The nanobody in this study covered a surface of strands, bordered by helix and loops, on a SnoaL-like domain-containing protein from Cytophagales. The target sequence may represent a single domain of that protein.

Target: MDSYQAKKLVTDYIEAYNRFDVAGMMAPLHDEVTFRNVAGGEVSLTTHGKAEFQAQAEQAKQYFSQREQRVTDWQIADNRVEVLIDYSAVAAMDFPNGLKTGDTLQLQGKSVFQFADGKIIAIDDIS

Starting nanobody: QVQLQESGGGLVQAGGSLRLSCAASGSISKYDFLGWYRQAPGKQRELVAAIIRFLGAYYANSVKGRFTISRDNAANTVYLQMNSLKPEDTAVYYCNVATSLRPADSEEYWGQGTQVTVSS

Predicted complex (target, then binder):
């Protein structure tokens, strides 16, 4: 897969995420996609296949009224794209640990994308 | 019910480092929220750093680049590595975990706190 096509798949995925568009997030995904969230040095969440990814992505929409992944750097290699992300979100509910509706949450991280059959087959969100 | 025990606090000079540990009595690997809060005298308790299971590691602006939250699932322990400490970081630090971010489904647990004092 050439670098232009890989970057387009990742861009489409991130833009759909920012619009709360789960169908748009799934469009560039391989049927056997794996997703992992790696936080604090260990995997905290894993999904296997589109059905598990969709269920998690739909659940995640309820926590925030606004969300944005803003790419700050790209590293593109054969079958691998890494992006640095400034993440921001606005809480849509009072969280039990003191985050209130309307509070801004900001994170920084890296997302690693891998490809097979012209689609995204692996996503690692690392922070 | 999970019990949390903090350790690693103490007195340190400005510019120094401390590593706080929060040992849990049971598995917290699938908890939605693992966090460190601090409270200085006369101030409200504030969230310092957290691991949000499906999002990632959060840091308050005042500690970004200096503090790192991490975890060891096998040991059921959460850490806070605190570098480049400043007198303003002086506070009681509390470990907190929550089973879910959804209030109706969540159980929340707190440790007793550990004092961190940063001298100038």

All structures and binding outcomes here came from computational prediction, and none was measured in an experiment. Residues are numbered sequentially along each chain, without an antibody numbering scheme. Every mutation was in the nanobody, and each variant was built from and compared with the baseline, the best design up to that point.

## Variant 1: Y58M

Y58M, in CDR2, was strongly disfavored by the calculation. The tyrosine had rested against target L105 and L107, and with methionine no reliable binding pose emerged. A flexible chain may have been a poor fit for these leucines, despite being hydrophobic.

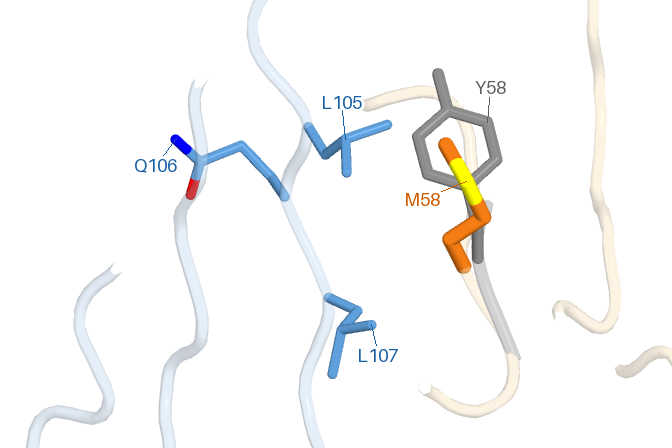
Y58M beside target L105, Q106 and L107, with the old side chain gray, the new one orange and target residues blue. These views use one predicted model apiece and draw its polar contacts as dashes; only those that persist from model to model count as bonds in the text.

## Variant 2: G56A and E108T

The calculation strongly disfavored G56A in CDR2 combined with E108T in CDR3. The glycine had only grazed target N37, A39, L107 and S127, and the glutamate target P96 and N97. The variant had no dependable pose, and such faint contacts explained little.

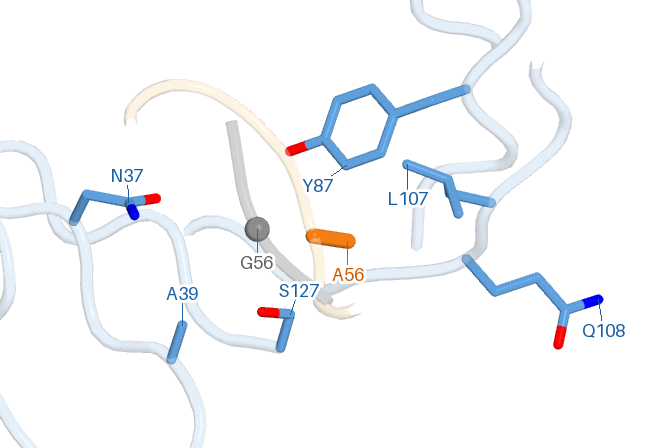
G56A near target N37, A39, Y87, L107 and S127.

## Variant 3: L101M

L101M, in CDR3, was also heavily disfavored. Leucine had lain against the rings of target Y63 and F95, whereas methionine left the pose uncertain. Leucine's compact, branched shape may have mattered there.

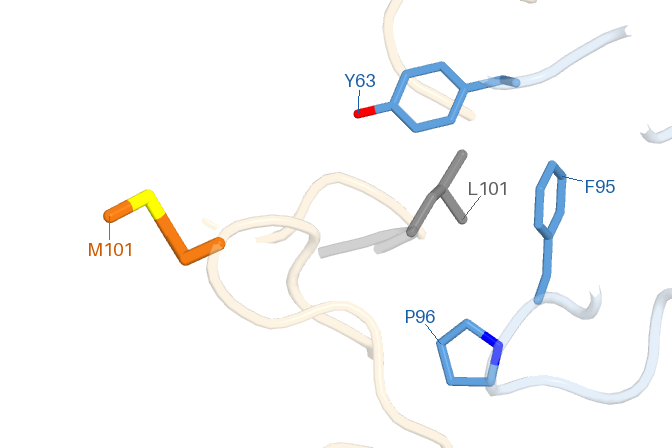
L101M, laid onto the baseline pose, with target Y63, F95 and P96.

## Variant 4: Y58T

With Y58T, the calculation again came out far against the variant, and no trustworthy pose was found. Threonine is short and partly polar, so it probably could not replace tyrosine against target L105 and L107.

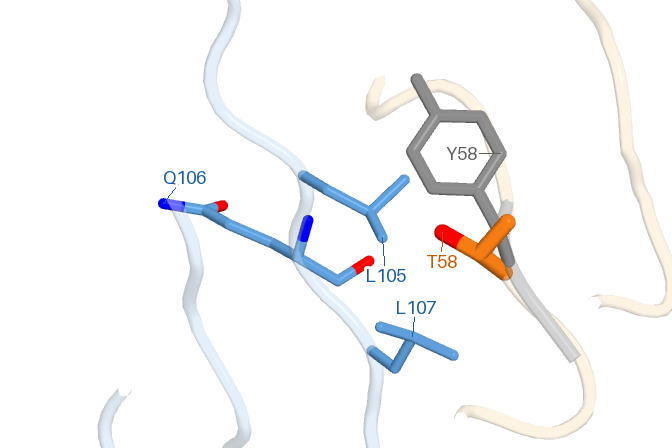
Y58T, laid onto the baseline pose, with target L105, Q106 and L107.

## Variant 5: R53Y and Y58L

R53Y and Y58L, both in CDR2, were together favored by the calculation. Y53 kept the backbone hydrogen bonds to target N37 and S44 and the packing on L45, although it no longer packed on S44. L58 held on to target L105 and L107, plausibly because a branched hydrocarbon nests well among leucines.

Elsewhere, binder L47, I52 and F54 gained contact with target N97, F95 and A60, respectively, while CDR3 gave up contacts with F95 and Y63. Neither mutation could be credited alone, and both entered the baseline.

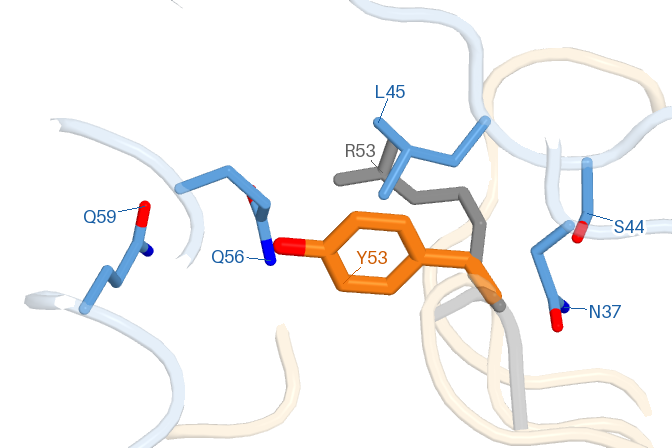
R53Y among target N37, S44, L45, Q56 and Q59.

## Variant 6: Y53N and L55F

Pairing Y53N with L55F in CDR2 was sharply disfavored. N53 still hydrogen-bonded to target N37 and S44 but no longer reached L45. F55 touched the same target residues as the leucine had: F64, Y87, L105 and L107. Binder I52 lost target F95. Either the shorter residue at 53 or the bulkier one at 55 could have been responsible.

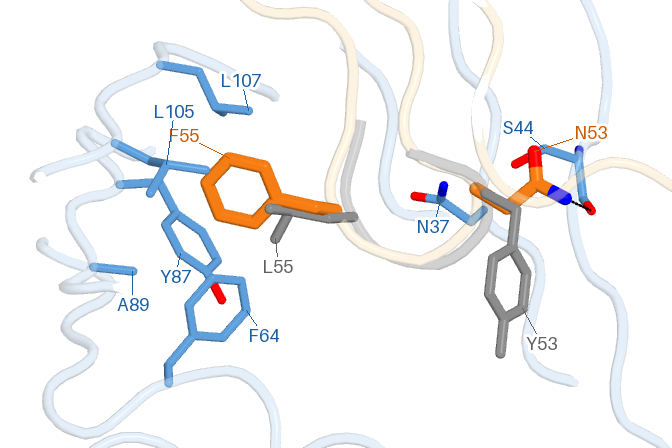
L55F and Y53N with target N37, S44, F64, Y87, L105 and L107.

## Variant 7: F54M and A98W

F54M in CDR2 with A98W in CDR3 was disfavored by a wide margin. F54 had sat against target A60, Y63 and F64, and A98 against target P96. The pose became unreliable, perhaps through loss of aromatic packing, crowding by tryptophan, or both.

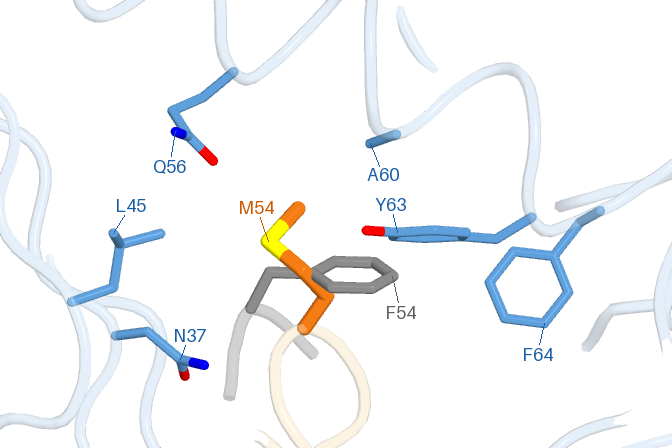
F54M near target A60, Y63 and F64.

## Variant 8: Y53H

The calculation strongly disfavored Y53H. Tyrosine had packed on target L45 while its backbone bonded to N37 and S44, but histidine gave no credible pose. Its smaller, more polar ring may have covered the leucine poorly.

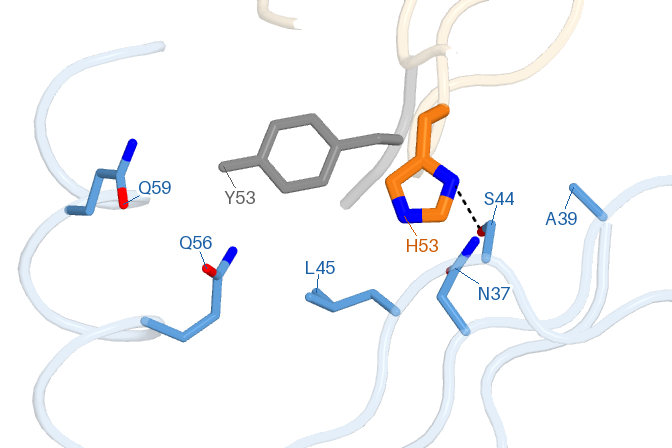
Y53H near target N37, S44 and L45.

## Variant 9: G56Y

G56Y was favored by the calculation and became part of the baseline. Where glycine had hardly met the target, tyrosine packed against I85, Y87, L107 through K110, and D125 through S127, and hydrogen-bonded to S111. The ring appeared to fill an empty pocket against the strands, with its hydroxyl suited to a polar partner there. The backbone of binder L55 also gained a hydrogen bond to target N37, although binder I52 left target F95.

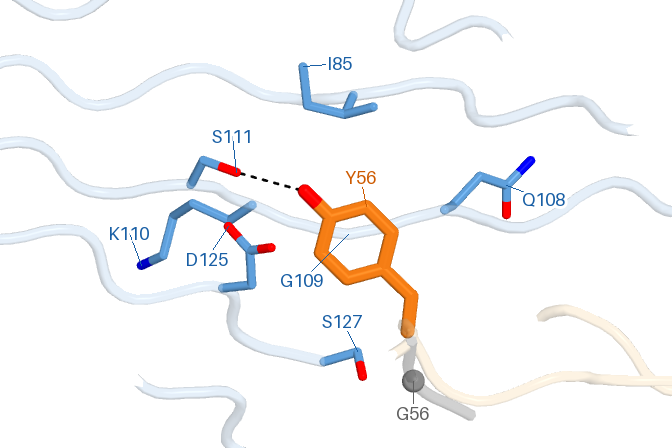
G56Y among target I85, G109, K110, S111, D125 and S127.

## Variant 10: I51L

I51L, in CDR2, was heavily disfavored. Isoleucine had packed on target A39, while leucine merely brushed A39 and S44. Binder Y53 lost its backbone bonds to target N37 and S44, and binder I52 and F54 changed partners. Moving a single branch point seemed enough to shift the loop.

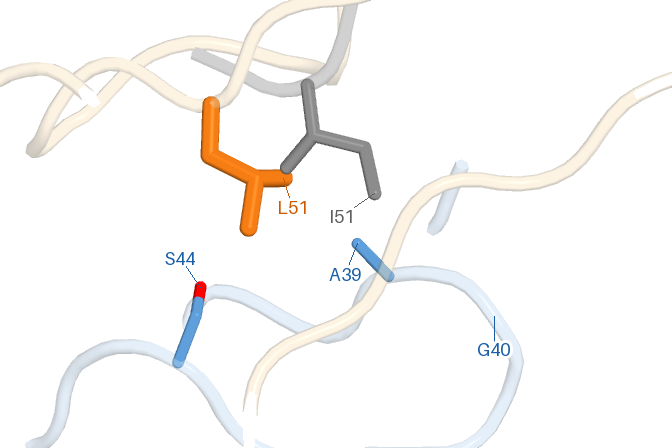
I51L beside target A39, G40 and S44.

## Variant 11: Y53R

The calculation favored Y53R, which restored the original arginine and was carried forward. Tyrosine's hydrogen bond to target Y63 disappeared, but arginine kept the backbone bonds and the L45 contact, packed on S44 and added a bond to the S44 backbone.

Binder I51 gained target G40, the I52 backbone bonded to target N37, and L58 picked up target L105, while F54 lost target F64. With Y56 present, the long, hydrogen-bonding side chain seemed to seat CDR2 better.

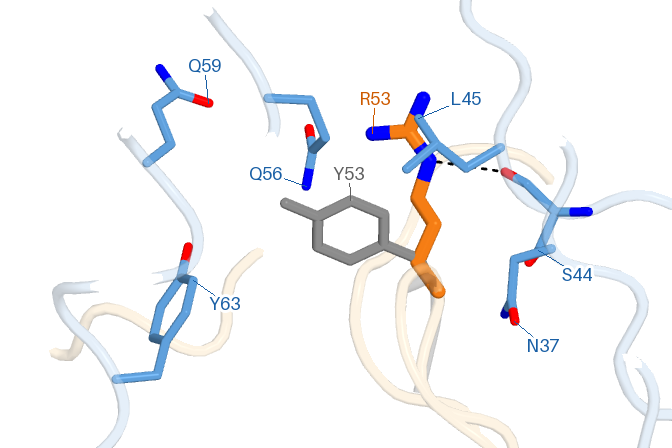
Y53R with target N37, S44, L45 and Y63.

## Variant 12: P103A

P103A, in CDR3, was disfavored. Proline had touched target M93, whereas alanine packed on D94, F95 and P96 and formed a backbone hydrogen bond with D94. However, binder R53, K64 and R102 lost contacts with target S44, Q108 and Q62, respectively. Removing the rigid proline may have let the loop gain local contacts at a cost elsewhere.

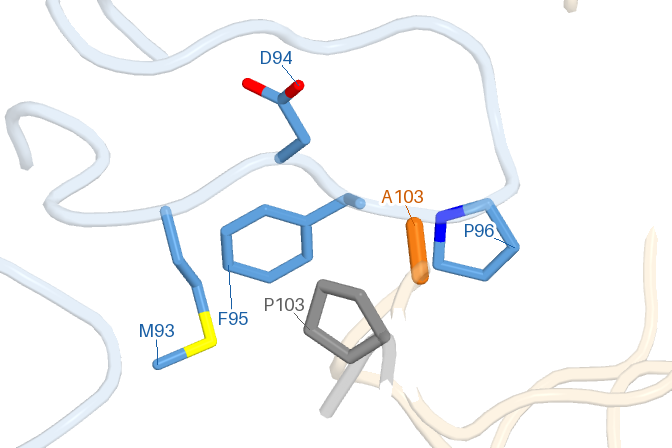
P103A beside target M93, D94, F95 and P96.

## Variant 13: I51L and L101Y

Together, I51L and L101Y were strongly disfavored by the calculation. L51 lost its close fit to target A39 and G40, and Y101 kept target Y63 but traded F95 for M93. The backbone bonds from binder I52 and R53 to target N37 vanished, as did that from R53 to S44. This resembled I51L alone, so the tyrosine's own effect remained unclear.

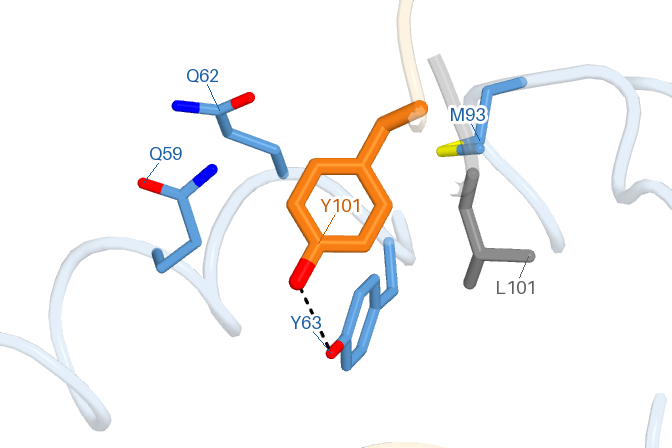
L101Y near target Q62, Y63 and M93, with the old binder laid onto the new pose.

## Variant 14: R53S

The calculation came down heavily against R53S. Arginine's contacts with target N37, S44 and L45 gave way to a backbone bond with Y63, and binder I52 also let go of target N37. As with asparagine and histidine, the side chain was probably too short to hold this position against L45.

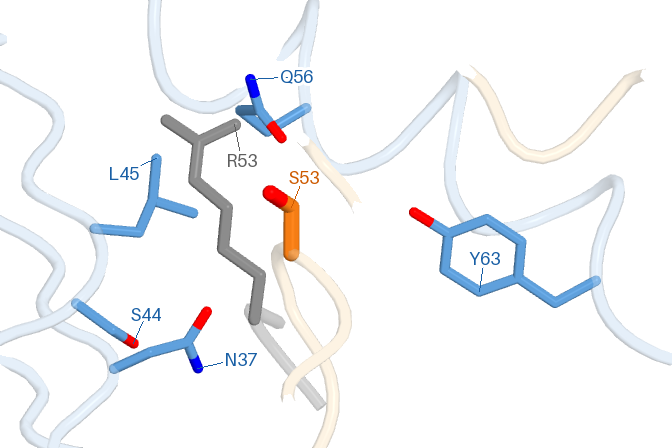
R53S with target N37, S44, L45 and Y63.

## Variant 15: S106I

S106I, in CDR3, was sharply disfavored. Serine had only skimmed target P96, and isoleucine made no lasting contact. Farther away, binder I52 and R53 lost their backbone bonds to target N37, while F54 gained one. The local contacts did not explain this rearrangement.

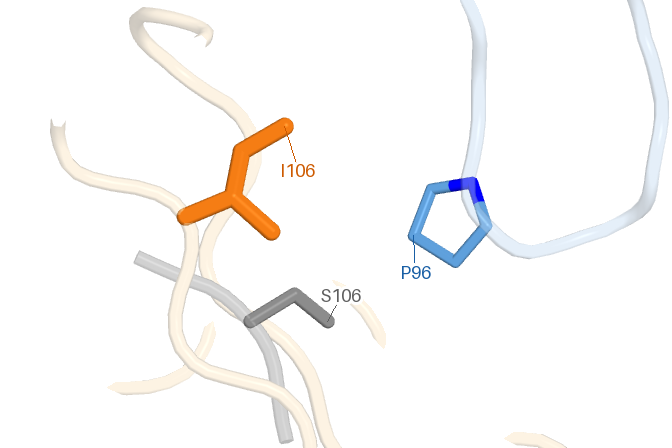
S106I near target P96.

## Variant 16: F33A and Y56W

F33A in CDR1 combined with Y56W was disfavored by the calculation. Alanine gave up the packing on target N97. Tryptophan occupied much the same pocket as tyrosine and reached target Q69, but hydrogen-bonded to the K110 backbone in place of S111. Binder K64 also lost its bond to target Q108. The cost could have come from either mutation.

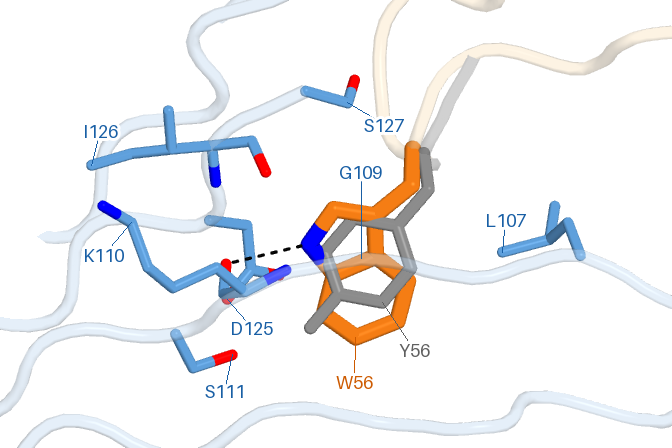
Y56W among target L107, K110, S111, D125 and S127.

## Variant 17: Y56W and S106E

When Y56W was paired with S106E, the calculation strongly disfavored the result. Tryptophan again exchanged the bond to target S111 for the K110 backbone, and glutamate, like serine, scarcely touched target P96. Binder R53 lost target L45, and R102 lost target Q62 and Y63. Tryptophan was never tested alone, so its share remained uncertain.

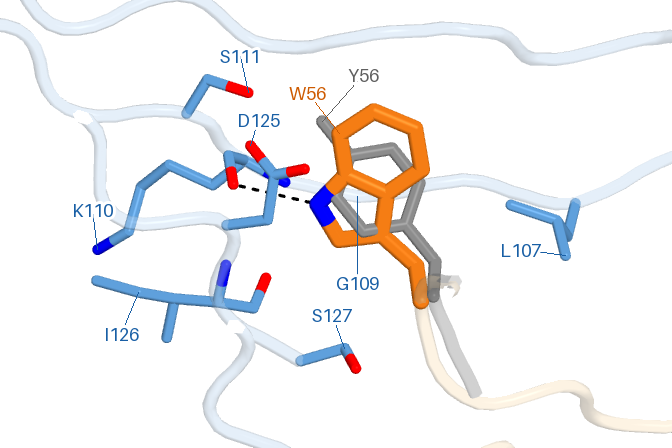
Y56W with target L107, G109, K110, S111 and I126.

## Variant 18: Y56R

Y56R was disfavored by a large margin. Arginine kept a hydrogen bond to target S111, added bonds to Q69 and the K110 backbone, and formed a salt bridge with D125. Yet it no longer packed on target I85, Y87 or I126, and binder L55 lost target Y87 and L107. The polar gains apparently could not pay for burying a charge and losing the ring.

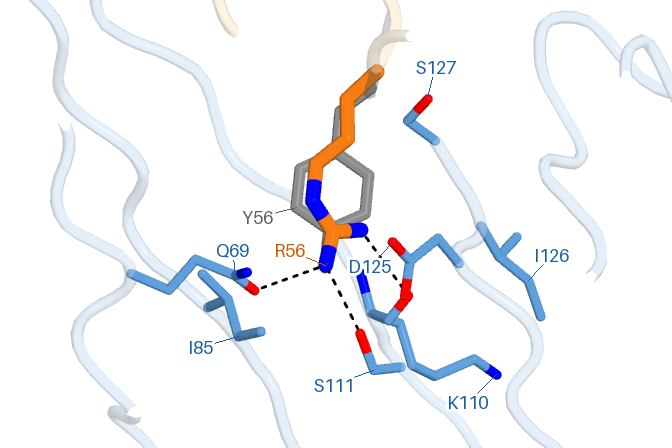
Y56R among target Q69, I85, K110, S111 and D125.

## What the predictions favored

The best design was variant 11, which differed from the start only by G56Y and Y58L. It had a confidently modelled interface and was strongly favored over the starting nanobody.

Final nanobody: QVQLQESGGGLVQAGGSLRLSCAASGSISKYDFLGWYRQAPGKQRELVAAIIRFLYALYANSVKGRFTISRDNAANTVYLQMNSLKPEDTAVYYCNVATSLRPADSEEYWGQGTQVTVSS

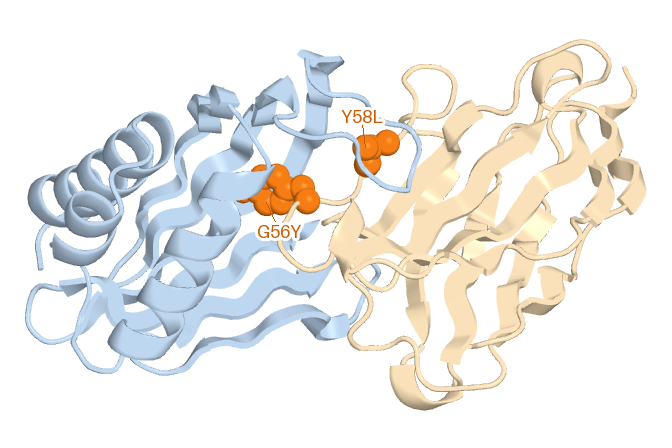
The final complex, with the target pale blue, the nanobody pale orange and the side chains of G56Y and Y58L as orange spheres.

CDR2 carried most of the predicted interface. At binder position 56, the predictions favored tyrosine, whose ring filled the pocket around target I85, Y87 and L107 and whose hydroxyl could reach S111. At 58, leucine or the original tyrosine covered target L105 and L107. Position 53 called for a long side chain against target L45, preferably arginine once Y56 was present. I51 lay against target A39 and G40, while F54 and L55 supplied hydrophobic packing on target Y63, F64 and Y87. In CDR3, the predictions favored keeping L101 against target Y63 and F95, along with P103 and the small S106.

The changes to avoid were leucine at 51, shorter polar residues at 53, arginine at 56, methionine or threonine at 58, methionine at 101, alanine at 103 and isoleucine at 106. Several strongly disfavored variants had lost CDR2 backbone bonds to target N37 and S44, so the predictions favored filling the pocket while leaving those bonds intact.